Designing a minibinder against a bacterial NifU domain

A binder at this site must cover exposed hydrophobic side chains while also accommodating acidic groups, an arginine and loop backbone that would otherwise hydrogen-bond with water. The target is a bacterial NIF system FeS cluster assembly NifU N-terminal domain-containing protein, and the binder is a helical miniprotein of 86 residues.

Target sequence: MDLYTETILDHYQNPHHVGELVDHSVRVVEHNPVCGDKIQLDLIIKNGAVSDLAFVGDGCAISQAAMSLLTDEVKGKKISVLKKMVPAKIYDLLHVPISPGRVKCALLGYVALENALKSVKKK

Starting binder: NLTKEEIKEALSEIILDILEASSNKERFKEAYEFLKEFLTKHGLEDLLKEIEELAEEVLASPSLNSPRARRSIYRIARILKEAVKR

Folding the sequences together gives this model.
């Protein structure tokens, strides 16, 4: 109980992998039209793995913390593994009770990642 | 009439409402107005006084993503979190 907001506050105060990557392999921009949150995600892909990533955006504390935690989870992993990731992983990373009203903000980064990975295999 | 434990559970939900609203000034204002009413109704005016200037600073900020606004939102959430623990 005492830690369910601690993870969010830590990653809100000190988000990981914030910025842009000049030499990105993939860049996507994702919008949440309901609240107006916006995120840009850069990936560098080497040997079928995400070797580096970074994000920028004007998201709420929940969406920023989720993105920060997600970047830690994604870095260094193969695209084939990442394509198997399900949305529930985001809820696990945040350590909060699942609420339909809050999950949509939390999934902004997951949707951005999904779209970035799809752009690698169009056919 | 809420018990002490029910008040703590409600405050925990309000913390999440504030964090969800942290990028949108109108939503933050709504969450803060609800928090003010809740604290006043349950005799927690001392807690309201601790956060009042921080909340006004957030509402006066041109961007809720500025370092100062983010720090104020963070401090509000921390103050409320500590109150929930006690």
């Amino acid at each position: 109980m005492d830690l369910y907001t601690e993870t969010i506050l830590d990653h809100y105060q000190n988000p990981h992998h914030v910025g842009e990557l000049v030499d990105h392999s993939v860049r996507v921009v994702e919008h949440n039209p309901v609240c107006g949150d916006k995120i840009q995600l850069d990936l560098i892909i080497k040997n079928g793995a995400v070797s580096d990533l970074a994000f920028v955006g004007d998201g709420c504390a929940i969406s920023q913390a989720a993105m920060s935690l997600l970047t830690d989870e994604v870095k260094g992993k193969k695209i084939s593994v990442l394509k198997k990731m399900v949305p529930a992983k985001i809820y696990d990373l945040l350590h909060v009770p699942i609420s339909p009203g809050r999950v949509k903000c939390a999934l902004l980064g997951y949707v951005a990642l999904e779209n970035a990975l799809k752009s690698v295999k169009k056919k | 009439n809420l018990t002490k434990e029910e008040i703590k559970e409600a405050l925990s939900e309000i913390i999440l409402d504030i964090l969800e609203a942290s990028s949108n000034k109108e939503r933050f204002k709504e969450a803060y107005e609800f928090l003010k009413e809740f604290l006043t109704k349950h005799g927690l005016e001392d807690l309201l006084k601790e956060i009042e200037e921080l909340a006004e600073e957030v509402l006066a900020s041109p961007s809720l993503n500025s370092p100062r606004a983010r720090r104020s939102i963070y401090r509000i959430a921390r103050i409320l979190k500590e109150a929930v623990k006690r």

All structures and outcomes here come from computation, and none is measured. Each trial is compared with the reference, the best design so far, which is initially the starting binder. Target residues are marked as such; all others belong to the binder.

1. Loop residue N24 grazes target C35, while R70 in helix 4 lies against target Y12 and hydrogen-bonds to its backbone and to target Q64. Would N24F/R70H be preferred over the reference for engaging the target? No, the reference is predicted to bind better. F24 remains peripheral and H70 keeps the contacts with target Y12, but both position 70 and N65 lose their bonds to target Q64. Histidine may be too short to span these partners, though its effect is not isolated.

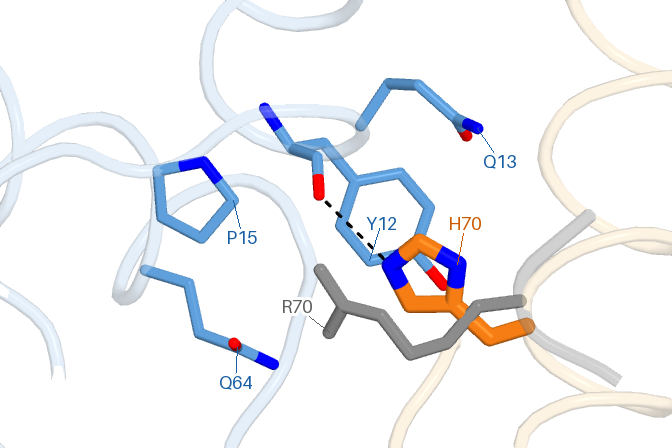
R70H beside target Y12 and Q64, with the old side chain gray, the new one orange and target residues blue. Dashes in these pictures mark polar contacts in a single prediction; a bond that most other predictions lack is treated as absent in the text.

2. L19 in helix 1 rests on target L9 and A61 and shares a backbone hydrogen bond with the latter; R70 bridges target Y12 and Q64. Is binding increased, decreased or unchanged by L19F/R70A? Decreased, and sharply, in the prediction. No reliable bound arrangement emerges. Phenylalanine may crowd the leucine's space, and alanine cannot supply arginine's side-chain bonds.

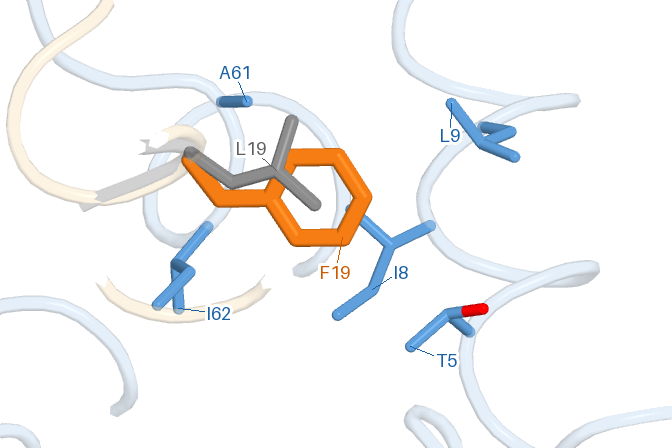
L19F among target L9, A61 and I62.

3. E20 in helix 1 forms a salt bridge with target R102, and loop residue N65 hydrogen-bonds to target D58 and Q64. Is E20A/N65Q worth making? Probably, yes. A gain in binding is predicted, and this becomes the reference. A20 still touches target R102, without the salt bridge. Q65 trades the bond to target D58 for one to the backbone of target G59, and R78 gains a salt bridge with target D10. Glutamine's reach may help, and E20 may be dispensable because E13 and D17 already pair with target R102.

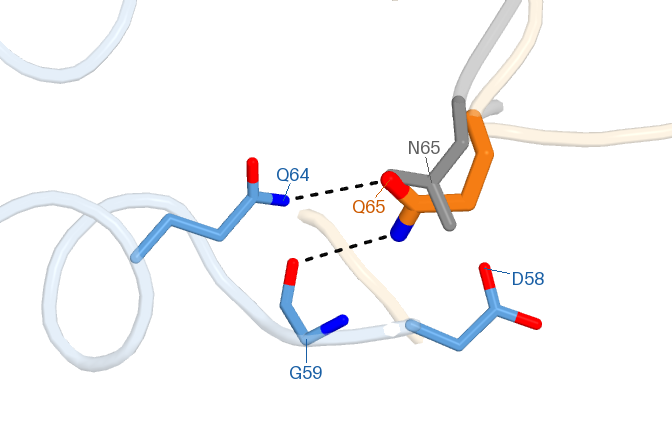
N65Q near target D58, G59 and Q64.

4. R70E reverses the charge of the residue linking target Y12 and Q64. Would this variant be preferred over the reference? No, the reference is predicted to bind far better. E70 still leans on target Y12 but makes none of arginine's hydrogen bonds, and Q65 also lets go of target Q64. A likely contributor is that a carboxylate cannot donate a hydrogen bond to a backbone carbonyl.

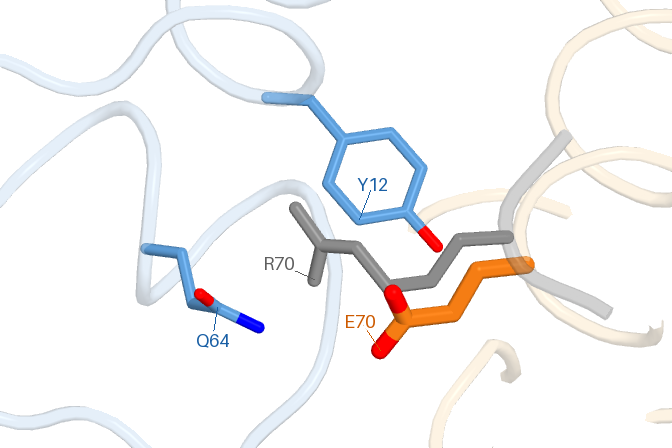
R70E beside target Y12 and Q64.

5. L16 in helix 1 contacts target Y4 and R102, while R70 holds target Y12 and Q64. Does L16M/R70Q increase binding, decrease it or leave it unchanged? Predicted binding decreases. M16 reaches target I8, I62 and R102, and Q70 hydrogen-bonds to target Y12. The bonds to target Q64 disappear, as does the contact of A77 with target L9. Losing arginine may outweigh methionine's new packing, but either mutation could be responsible.

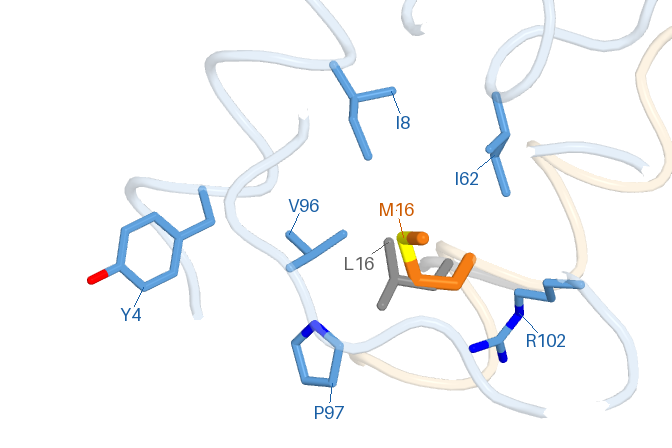
L16M among target Y4, I8, I62 and R102.

6. R27 in helix 2 only brushes target C35, and I73 in helix 4 now has little contact with target Y12. Is R27L/I73G worth trying? Probably not; binding is predicted to fall steeply. The binder cannot be placed with confidence, and such light contacts do not explain why. Glycine may destabilize helix 4, since it favors flexibility and removes a hydrophobic side chain.

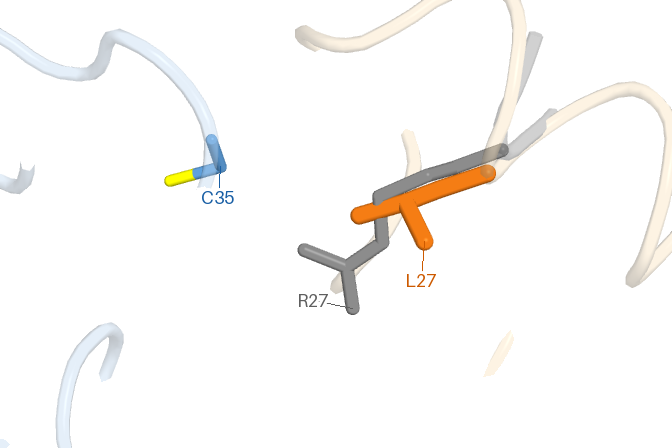
R27L near target C35.

7. R70Y puts an aromatic ring where arginine meets target Y12 and Q64. Would it engage the target better than the reference does? No, the prediction strongly favors the reference. Y70 preserves both the packing and the backbone bond with target Y12, yet neither it nor Q65 bonds to target Q64. Holding target Y12 is apparently insufficient here; arginine's flexible reach or charge may also matter.

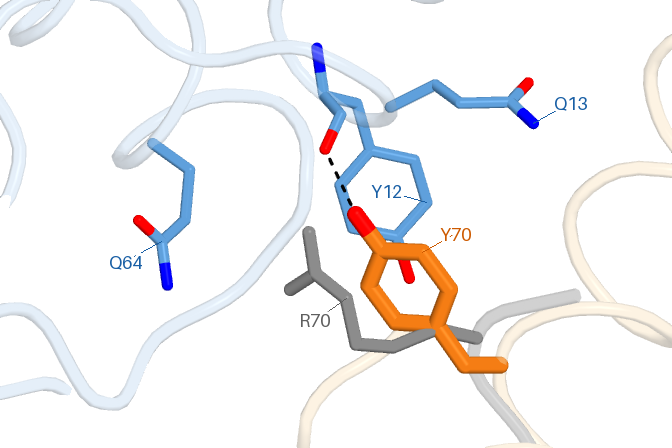
R70Y beside target Y12, Q13 and Q64.

8. A20 sits against target R102, while R78 in helix 4 touches target L9 and forms salt bridges with target E6 and D10. Is binding increased, decreased or unchanged with A20D/R78P? Greatly decreased, by computation. The modelled complex is too uncertain for its contacts to be read. Proline probably disrupts helix 4 as well as removing the charge, and aspartate is less suited to a helix than alanine.

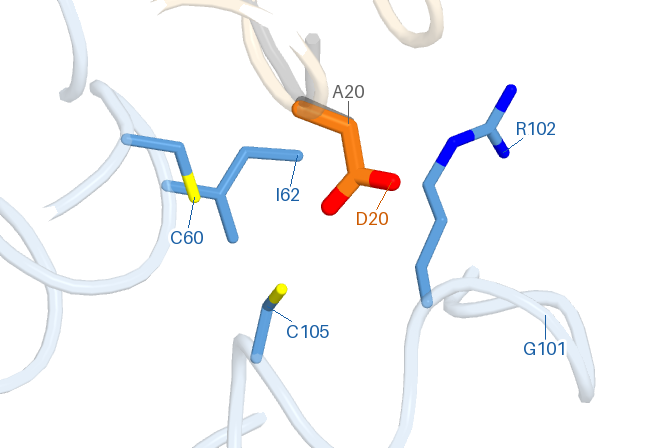
A20D near target C60, I62 and R102.

9. E13 in helix 1 pairs with target R102, and L19 covers target L9 and A61. Would E13A/L19A pay off? Probably not; a large loss of binding is expected. No dependable docking is found. Trimming both side chains removes a charged partner and central hydrophobic bulk together, and either loss could loosen the hold of helix 1.

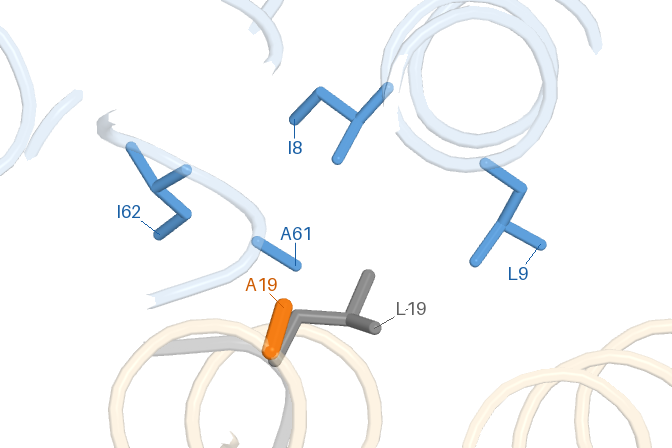
L19A among target I8, L9, A61 and I62.

10. S22 in helix 1 hydrogen-bonds to the backbone of target A61, while V84 in helix 4 skims target D2. Would S22E/V84A be preferred over the reference? No, the reference has much better predicted binding. E22 loses the serine's bond and presses against target C35 and D37, bringing negative charges together. Neighboring S23 shifts its contacts from target G59 and C60 toward target D37 and D58, while A84 stays marginal. Repulsion and added bulk at position 22 are the likeliest causes.

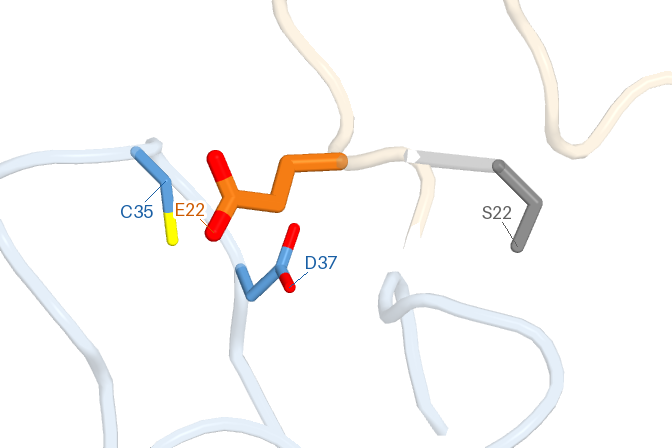
S22E near target C35 and D37, with the old binder laid onto the new pose.

11. L19Y/R70V replaces the leucine on target L9 and A61 and the arginine on target Y12 and Q64. Does binding rise, fall or hold steady? It is predicted to fall a long way. The calculation settles on no trustworthy complex. Tyrosine may be too bulky and polar for the leucine's place, while valine lacks arginine's length and hydrogen-bond donors.

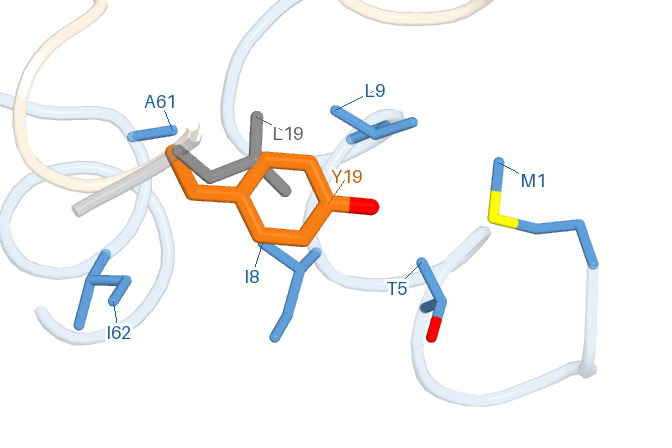
L19Y among target T5, L9, A61 and I62.

12. E13 makes a salt bridge with target R102; Q65 lies on target D58 and bonds to target G59 and Q64. Is E13M/Q65V worth it? Probably not; binding is predicted to fall. M13 touches target P97 and bonds through its backbone to target R102, but the salt bridge is gone. V65 retains only the packing on target D58, and R70 loses its bond to target Q64. Hydrophobic contact seems a poor exchange for these polar interactions.

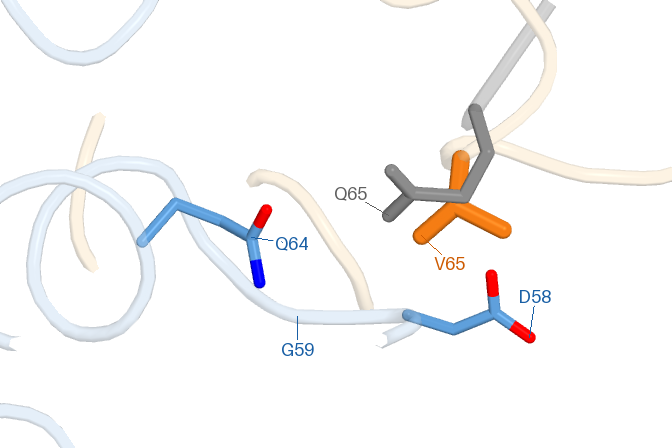
Q65V near target D58, G59 and Q64.

13. I15 in helix 1 scarcely reaches target T5. Would I15Q be preferred over the reference? Yes, it is predicted to bind better and becomes the reference. Q15 both packs against target T5 and hydrogen-bonds to it, while K81 loses contact with that threonine. This lone mutation suggests that a flexible amide suits the threonine's hydroxyl better than a branched hydrocarbon does.

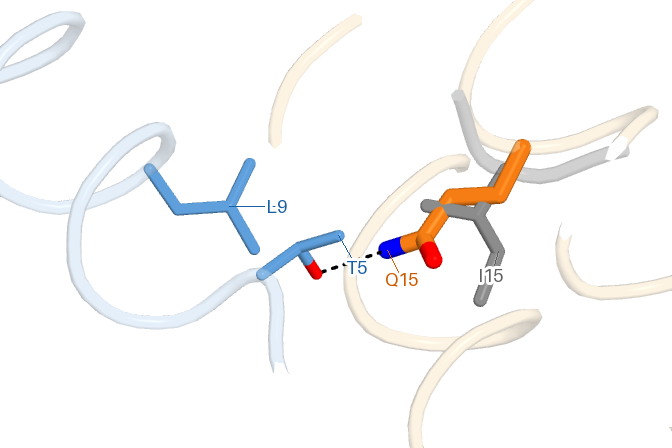
I15Q beside target T5 and L9.

14. L16 now nestles against target V96 and R102, and R70 still joins target Y12 and Q64. Is binding increased, decreased or unchanged by L16I/R70P? Decreased, by a wide predicted margin. The binder's position on the target becomes uncertain. Proline removes arginine's bonding groups and may distort helix 4, so little can be inferred about isoleucine alone.

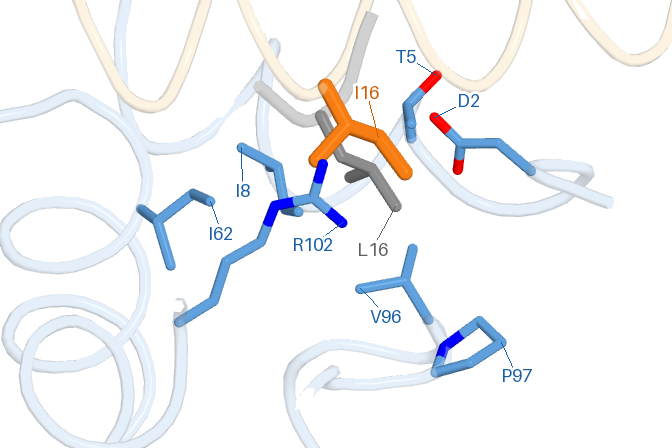
L16I among target I62, V96, P97 and R102.

15. S12 in helix 1 makes only faint contact with target L3, and Y74 in helix 4 lies on target L9 and Q13. Is S12F/Y74W worth making? Probably, yes. Stronger binding is predicted, and both mutations enter the reference. F12 spreads across target L3, T5, V96 and P97. W74 keeps tyrosine's partners, adds target Y12 and hydrogen-bonds to the backbone of target L9, while K85 gains a salt bridge with target E6. The added contacts apparently outweigh losing the bonds from Q65 and R70 to target Q64, though neither ring can take sole credit.

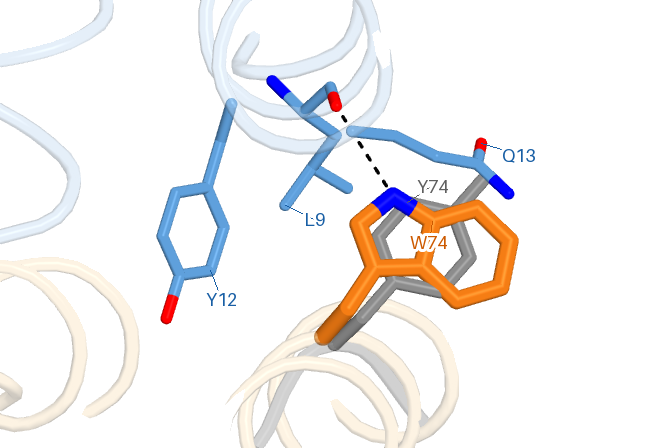
Y74W beside target L9, Y12 and Q13.

16. Q15 hydrogen-bonds to target T5, and R70 to the backbone of target Y12. Would Q15L/R70K be favored over the reference? No, the reference is expected to bind better. L15 hardly meets target T5, and K70 rests on target Y12 without bonding to it. The K85 salt bridge also goes, although W74 gains a bond to target Q13. The lost polar contacts plausibly explain the drop, even with a positive charge kept at position 70.

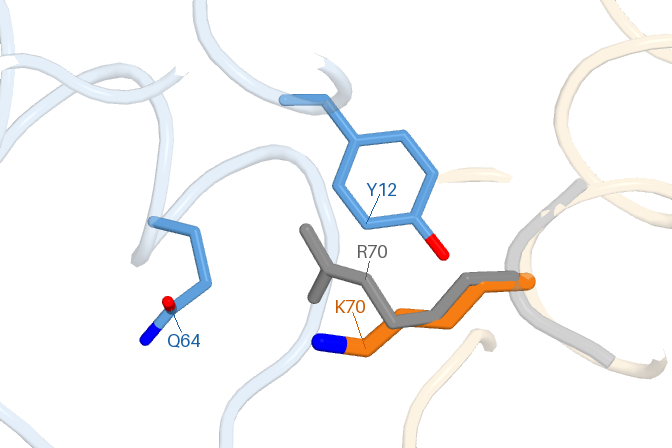
R70K beside target Y12 and Q64.

17. In helix 4, R78 now only grazes target L9, while K81 touches that leucine and forms a salt bridge with target E6. Does R78M/K81L increase binding, decrease it or leave it unchanged? Predicted binding is about unchanged, so the reference stays. M78 and A77 settle against target L9, and L81 against target Y4 and E6. The new packing may roughly offset the lost salt bridge.

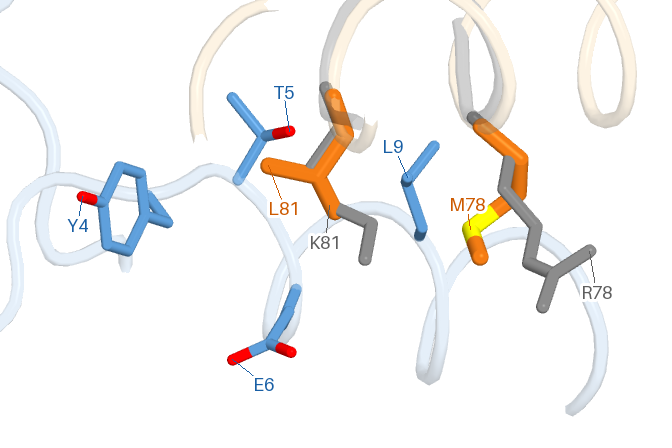
R78M/K81L near target Y4, T5, E6 and L9.

The best design overall comes from trial 15 and carries S12F/I15Q/E20A/N65Q/Y74W. It is predicted to bind far better than the starting binder, and its interface is modelled with confidence.

Final binder: NLTKEEIKEALFEIQLDILAASSNKERFKEAYEFLKEFLTKHGLEDLLKEIEELAEEVLASPSLQSPRARRSIWRIARILKEAVKR

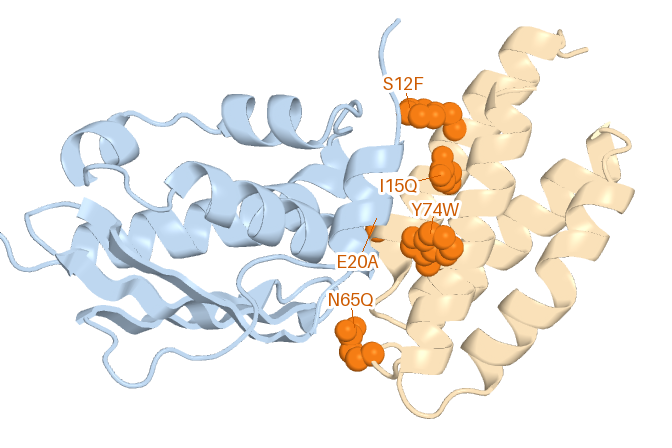
The whole final complex, with the target pale blue, the binder pale orange and side chains that differ from the start shown as orange spheres.

On helix 1, the predictions favor hydrophobic side chains flanked by well-placed polar ones. A large ring at position 12 covers target L3, T5, V96 and P97, L16 adjoins it, and L19 fits against target L9, A61 and I62. Both larger and smaller replacements for L19 fare badly, though always alongside another mutation. Glutamine at 15, bonding to target T5, is the only gain traced to a single mutation. E13 and D17 supply acidic partners for target R102, with alanine sufficient at 20, and the small serines at 22 and 23 bond to the backbone of target A61 and C60, respectively.

On helix 4, the predictions favor arginine at 70 against target Y12 and, tested together with F12, tryptophan at 74 across target L9, Y12 and Q13. Each offers a broad surface and a donor for the target's backbone. Glutamine is the preferred loop residue at 65, again on evidence from paired mutations. K81 and K85 pair with target E6, although positions 78 and 81 together tolerate hydrophobic replacements. The predictions argue against replacing R70, resizing L19, placing an acid beside target D37, or introducing proline or glycine into helix 4.